The target is a bacterial BolA family transcriptional regulator.

Target sequence: MESRKEIIQQKLSVLNPHILEIIDQSANHVGHFDNHNNGESHFLLKIKADQLNILKSIEQHRLINDLLKDEFNKGLHALSIVIIK

Starting nanobody, numbered sequentially along its chain: EVQLVESGGGVVQPGGSLRLSCAASGFTSPRNVWYWYRQAAGIERELIASIESDGTTYYVKSVKGRFTISRDNSENTMYLQMNSLRAEDTGLYYCAKFELLNDDPDSDYTEFTVYWGQGTLVTVSS

Computed backbone of the complex, before any changes:
């Protein structure tokens, strides 16, 4: 069974990134009142891709969200994104 | 840590109205966009409305004129007023918030965070 990190890597690979770093930050969110946070819920993405660098930040967000939309249905709650120019 | 909490969902008859709320907790960036998405059974989650920090709004055609998105920055809360509801509006409604953390043109990077709520159910049935 693939981890969410592996799934994110697969789905973002269509952007042919020069840099792609995917960091699971779910353990950093201990102490939430919300018990729906079952691990693999919070990620930091660091990505450099030509397709992203021609877009405004709102468009960058929409493209990444569209590629990862199934993961948001399956328990991904938060995504911190660093777009490397 | 930002958390989003939706409320206001329920059962309503066609032609009725509901008001959804999405409250954010924690510290947030002054440059942000709030979104409402919905997901009907067997359909992918779709964007239906957005509001930027400057008040600029967007609506998809199927809700334009019937739904009104608004925000209250002092309460860190977004609203969706839904009027003239139809059976096809039935679904799970999610709020999301995009927060821009760094877009300095001299910086080597752009940085932002996206948060999602857990959804509130709207059922339009006679």

Every structure and every verdict on binding here comes from computation, not experiment.

## Round 1

Carrying Thr110→Val/Phe112→Gln/Val114→Ile, the binder is predicted to bind better than the starting design, and it becomes the incumbent. All three positions lie in CDR3 and keep their backbone hydrogen bonds to a target strand, at Ile83, Ile81 and Leu79 respectively.

The ring of Phe112 rests against target Gln60, His61, Ile81 and Ile83, whereas the glutamine forms hydrogen bonds with Gln60 and the backbone of Ser57. At 114, the longer isoleucine trades contact with target His61 for Asn65 and Phe72. Val110 loses the threonine's packing against target Ile83. Better polar pairing and longer hydrophobic reach may both help, but their effects cannot be separated.

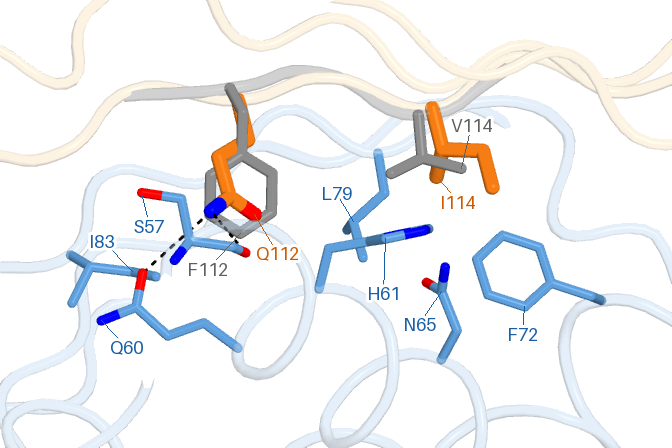
Phe112→Gln/Val114→Ile near target Ser57, Gln60, His61, Asn65 and Phe72, with old side chains gray, new ones orange and target residues blue. The close-ups each come from a single predicted structure, whose polar contacts are dashed; the text goes by what most predictions agree on, which may be fewer bonds.

## Round 2

With Tyr109→Lys, the modelled complex appears less stable than the incumbent's. Either CDR3 side chain lies against target Val82, but binder Ile114 loses contact with target Phe72. A broad ring probably covers this hydrophobic part of the strand better than a flexible, charged chain, and tyrosine stays.

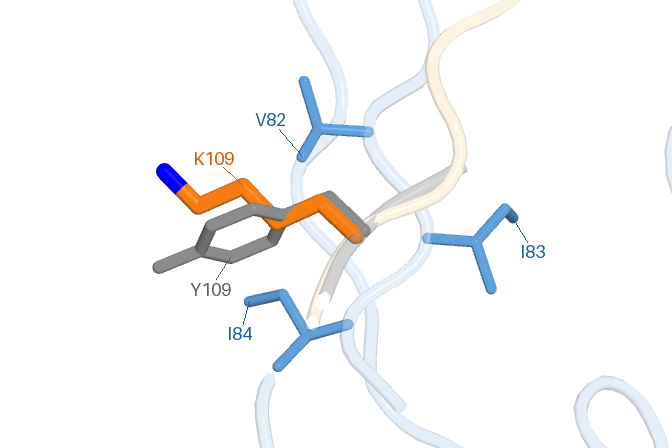
Tyr109→Lys beside target Val82, Ile83 and Ile84.

## Round 3

The change is Phe98→Trp/Pro105→Asp, and the predicted hold on the target is tighter. Within CDR3, the incumbent's Phe98 meets target His61, while tryptophan spans Ser57, Ile58 and His61 on the same helix. Binder Val110 also gains packing against target Ile83. Position 105 only grazes target Lys85 before and after, so the larger ring is the likelier cause, although it is not tested alone. Both replacements are carried forward.

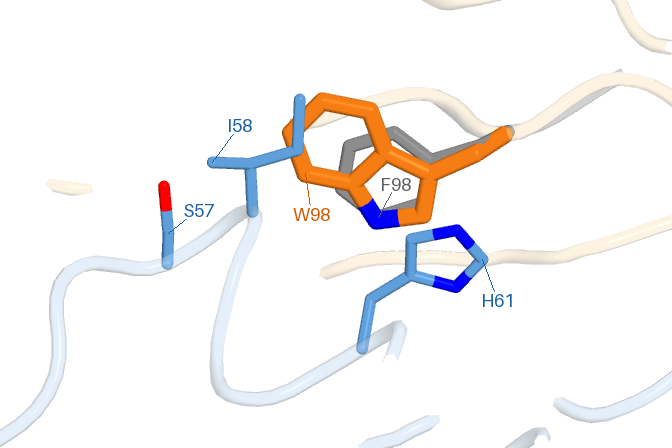
Phe98→Trp beside target Ser57, Ile58 and His61.

## Round 4

Tyr109→Val/Gln112→Ile/Ile114→Val gives what is expected to be a far poorer binder than the incumbent, and is set aside. Val109 still touches target Val82 and Ile84, and the backbone pairing at 112 and 114 survives. However, Ile112 cannot form the hydrogen bond to target Gln60, and the shorter Val114 gives up packing against target Phe72 and Leu79. This suggests that the paired strands need support from their side chains.

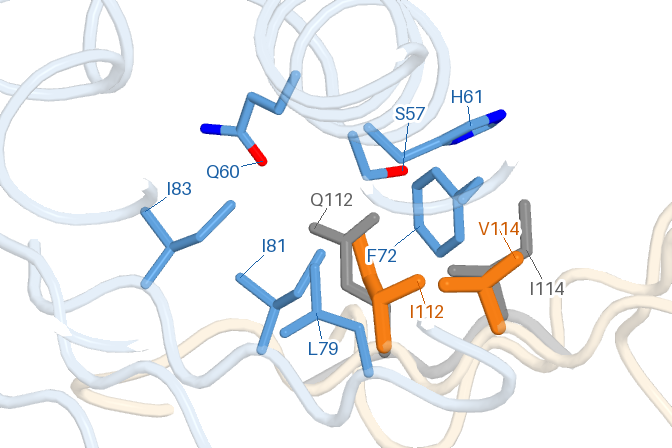
Gln112→Ile/Ile114→Val near target Gln60, Phe72, Leu79 and Ile81.

## Round 5

What Trp98→Ser produces is much weaker predicted binding. Tryptophan covers target Ser57, Ile58 and His61, a surface that serine is presumably too small to span. The variant cannot be placed reliably on the target, so its contacts are unknown. Trp98 stays.

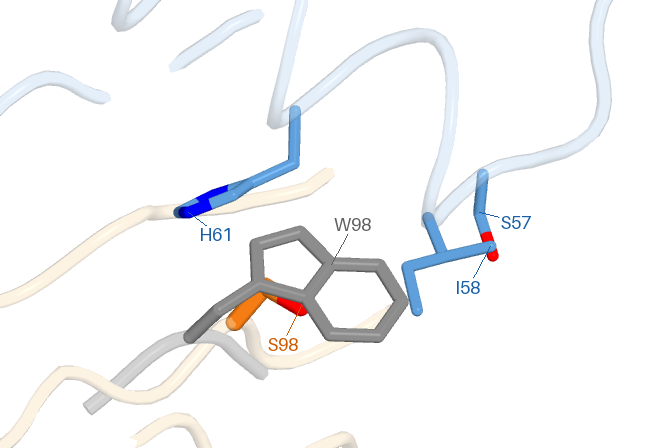
Trp98→Ser with target Ser57, Ile58 and His61.

## Round 6

Carrying Trp98→Phe/Val110→Ile, the binder is greatly impaired in predicted binding, and the incumbent stands. Phenylalanine still meets target Ser57 and His61 but misses Ile58. Ile110 keeps its contacts with target Ile83 and adds Lys85. The smaller ring is the more plausible cause, in keeping with rounds 3 and 5, though the isoleucine may share responsibility.

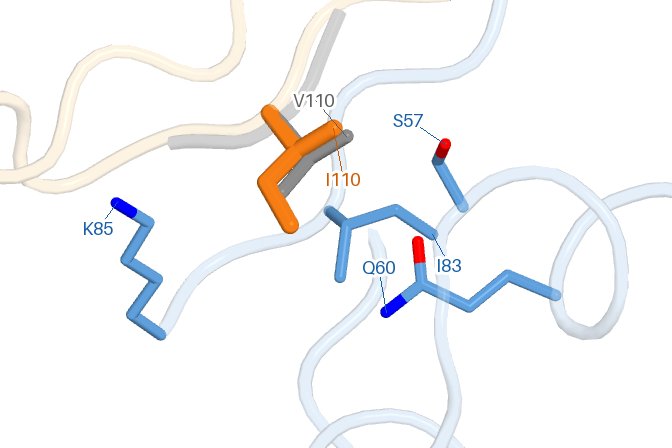
Val110→Ile near target Ser57, Gln60, Ile83 and Lys85.

## Round 7

With Tyr35→Asn/Val110→Ala, the modelled complex appears far less stable than the incumbent's. In CDR1, Tyr35 leans on target His61 and forms hydrogen bonds with it and Arg62, whereas the short asparagine scarcely reaches His61. Ala110 retains both backbone pairing and packing with target Ile83, which points to the missing tyrosine as the main cost. Neither replacement is kept.

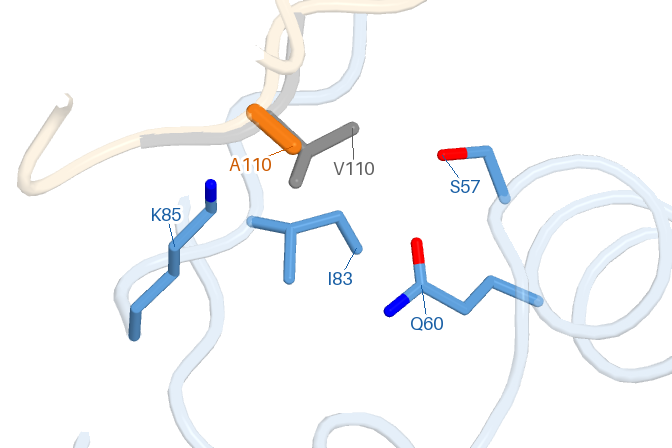
Val110→Ala near target Ser57, Gln60, Ile83 and Lys85.

## Round 8

The change is Val33→Asp/Val110→Phe/Thr113→Tyr, and the computed hold is looser. The binder adopts a different pose. In CDR1, position 33 exchanges hydrophobic contact with target Ile58 for a salt bridge to Arg62. Phe110 pairs with target Ile81 instead of Ile83, and position 113 moves from target Ser80 to His77 and Ala78.

CDR3 has apparently slipped along the strand, placing Phe110 where Phe112 sits in the starting design. The new contacts do not seem to repay those lost, and the incumbent remains.

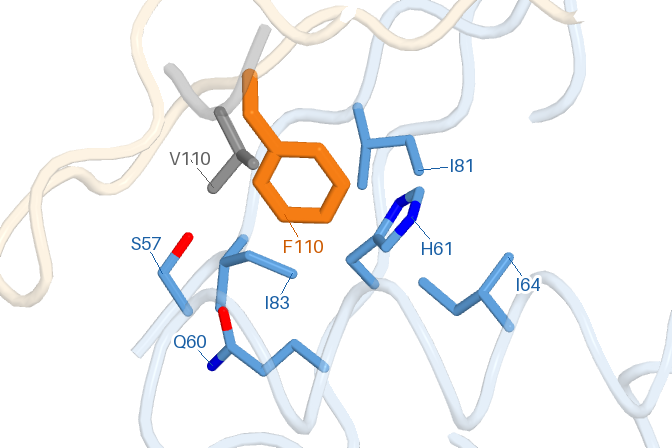
Val110→Phe near target Gln60, His61, Ile81 and Ile83, with the old binder laid onto the new pose.

## Round 9

Pro30→Ser gives a binder expected to be on par with the incumbent. Neither residue at this CDR1 position makes lasting contact with the target, which probably explains the indifference. Proline is retained.

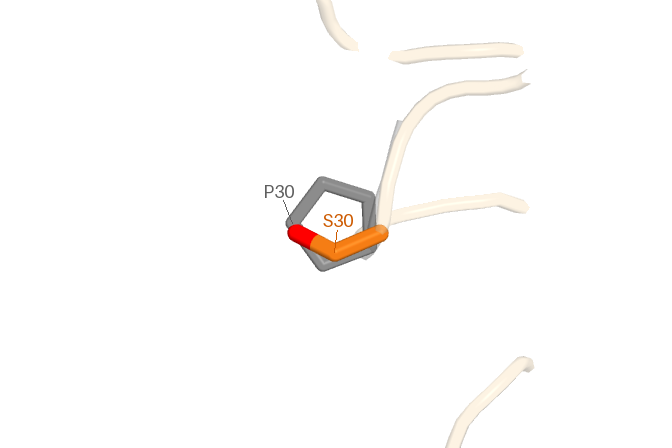
Pro30→Ser, with no target residue close enough to draw.

## Round 10

What Leu100→His/Asp103→Pro/Tyr109→Arg produces is much weaker predicted binding, so these CDR3 replacements are dropped. His100 adds a hydrogen bond to target Ser57, Arg109 keeps contact with target Val82 and Ile84, and position 103 goes from marginal contact to none that persists. Nearby, binder Asp104 and Ser107 lose their hydrogen bonds to target Lys85, although Asp105 gains one. Proline may reshape the loop, and arginine may share the drawback of lysine at 109.

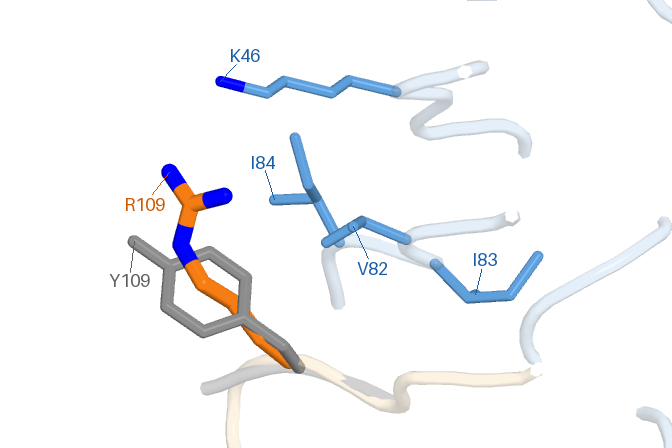
Tyr109→Arg near target Lys46, Val82, Ile83 and Ile84.

## Round 11

Carrying Glu52→Trp/Asp105→Ile, the binder is predicted to be severely impaired relative to the incumbent, which stays. In CDR2, Glu52 hardly reaches the target, whereas tryptophan lies across its Ile58, His61, Arg62 and Asn65. Ile105 makes no stable contact. Meanwhile, binder Tyr35 loses its hydrogen bond to target Arg62, and binder Arg45 and Val110 lose packing against target Asn73 and Ile83. The added bulk may disturb the existing fit more than it contributes.

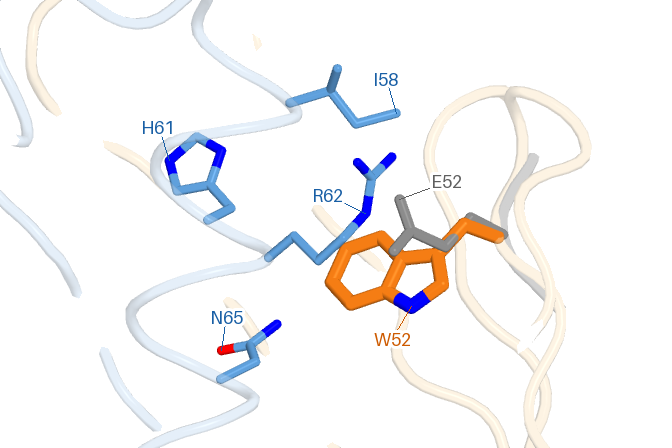
Glu52→Trp near target Ile58, His61, Arg62 and Asn65, with the old binder laid onto the new pose.

## Round 12

With Val33→Ile, the modelled complex appears more stable, and this variant becomes the incumbent. Both residues touch target Ile58, and the extra carbon may fill the space beside it more snugly. The contacts alone do not explain the gain, since binder Tyr35 loses its hydrogen bond to target Arg62 and binder Val110 its packing against target Ile83.

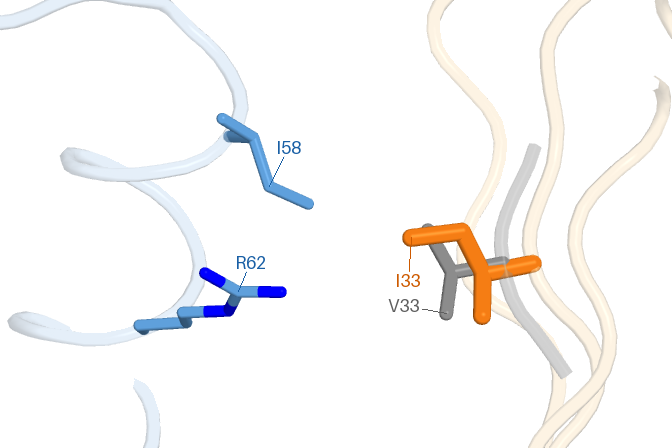
Val33→Ile beside target Ile58 and Arg62.

## Round 13

Tyr35→Leu/Tyr115→Phe is expected to give a far poorer binder than the incumbent, and is not kept. Leucine loses the tyrosine's hydrogen bond and packing with target His61, while Phe115 in CDR3 preserves the contact with target Ala78. As in round 7, the likely cost is the loss of a residue at 35 that offers both a ring and a hydroxyl.

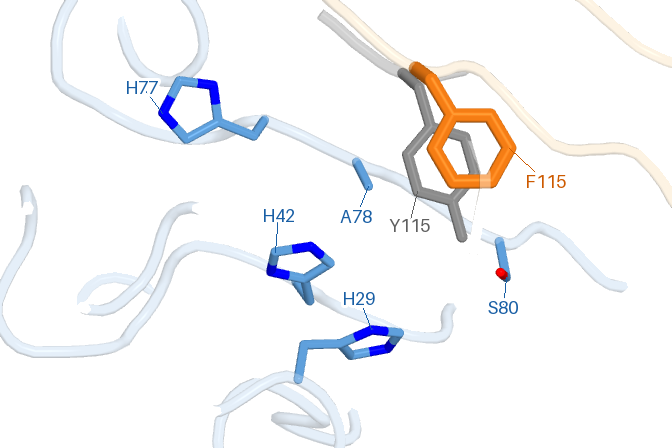
Tyr115→Phe near target His29, His42, His77, Ala78 and Ser80.

## Round 14

The change is Asp103→Met/Asp108→Thr, and the predicted hold is much looser. Met103 settles against target Ser57, which the aspartate only brushes. However, the pose shifts, and binder positions 104, 107 and 108 all lose their hydrogen bonds to target Lys85. These bonds involve backbone atoms, so the aspartates may matter by shaping CDR3. Both are retained.

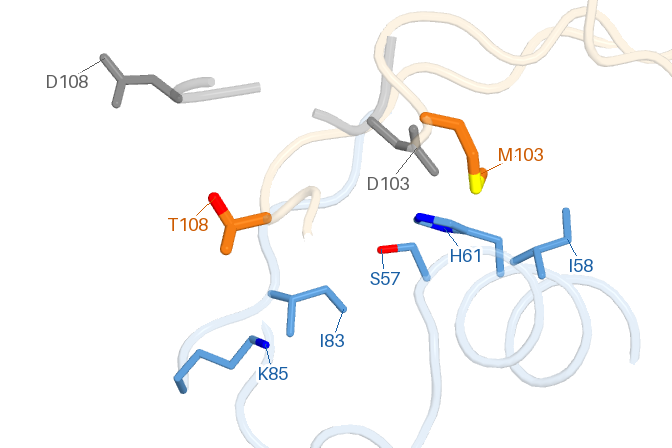
Asp103→Met/Asp108→Thr near target Ser57, Ile83 and Lys85, with the old binder laid onto the new pose.

## Round 15

What Leu100→Arg/Asp104→Thr/Ser107→Leu produces is far weaker computed binding, leaving the incumbent in place. Arg100 still meets target Ser57, and Leu107 keeps the backbone hydrogen bond to target Lys85. Thr104 loses its bond to that lysine, and binder Gln112 loses its bond to target Ser57. These polar losses may explain the decline, but no single replacement can be blamed.

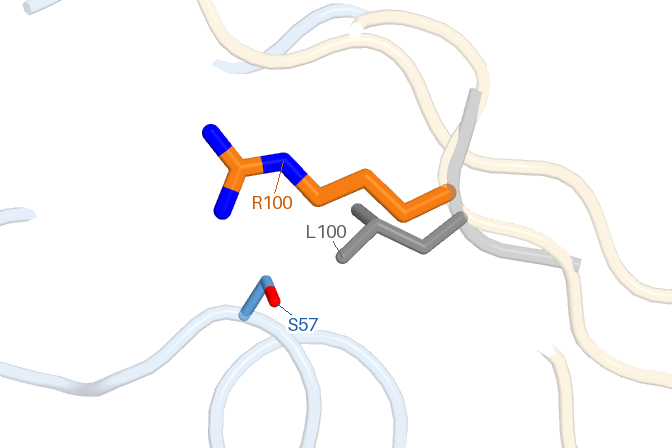
Leu100→Arg beside target Ser57.

## Round 16

Carrying Val110→Ile/Tyr115→Pro, the binder is greatly impaired in predicted binding, and both replacements are discarded. In the incumbent, Val110 pairs with target Ile83 and Tyr115 rests on target Ala78, but the variant yields no trustworthy pose for comparison. Proline lacks an amide hydrogen and restricts the backbone, so it could disrupt the paired strand. Ile110, also present in round 6, may contribute too.

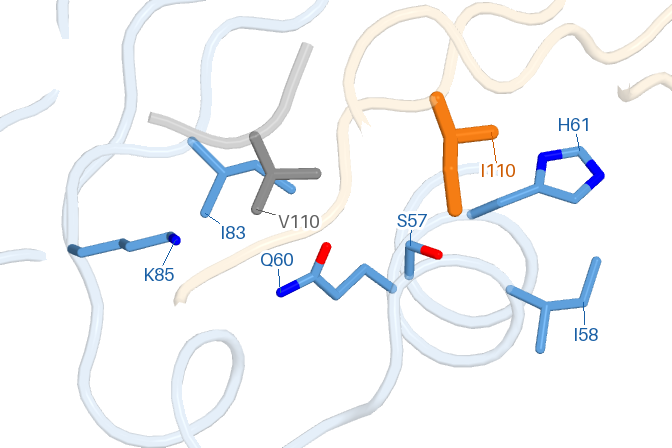
Val110→Ile near target Gln60, Ile83 and Lys85, with the variant laid onto the earlier design's pose.

## Round 17

With Ile33→Met, the modelled complex appears less stable than the incumbent's, so isoleucine stays. Both residues touch target Ile58, and the contacts offer no explanation. A compact, branched side chain may fit at less cost than flexible methionine.

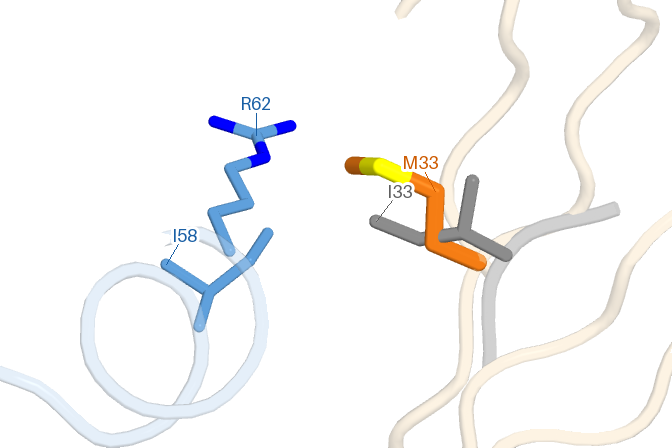
Ile33→Met beside target Ile58 and Arg62.

## The resulting design

The best design overall is the incumbent from round 12. It carries Val33→Ile/Phe98→Trp/Pro105→Asp/Thr110→Val/Phe112→Gln/Val114→Ile and is predicted to bind far better than the starting design.

Final sequence: EVQLVESGGGVVQPGGSLRLSCAASGFTSPRNIWYWYRQAAGIERELIASIESDGTTYYVKSVKGRFTISRDNSENTMYLQMNSLRAEDTGLYYCAKWELLNDDDDSDYVEQTIYWGQGTLVTVSS

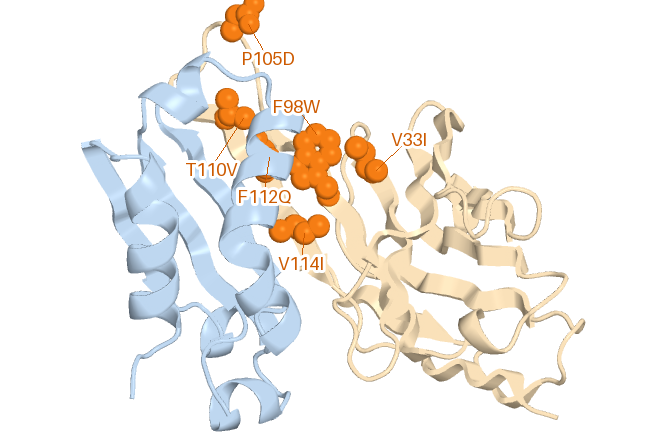
The whole final complex, with the target pale blue, the binder pale orange and the side chains that differ from the start as orange spheres.

The predictions favor a binder whose backbone pairs with the target from His77 to Lys85, using binder positions 108, 110, 112, 114 and 116. Along this stretch they prefer an aromatic Tyr109 over target Val82. They also favor a polar Gln112 facing target Ser57 and Gln60, and a hydrophobic Ile114 reaching target Phe72 and Leu79, although these two are tested only in combination.

Against the target helix bearing Ile58 and His61, the preferred binder residues are a broad Trp98, a hydrogen-bonding Tyr35 and a branched Ile33.

The predictions disfavor smaller side chains at binder positions 35 and 98, positive charge at 109 and methionine at 33. Combined replacements also caution against bulk at 52 or 110, proline at 115, and changes from 103 to 108 that loosen the loop's bonds to target Lys85. An added contact is no assurance of better predicted binding when it comes at the expense of the existing fit.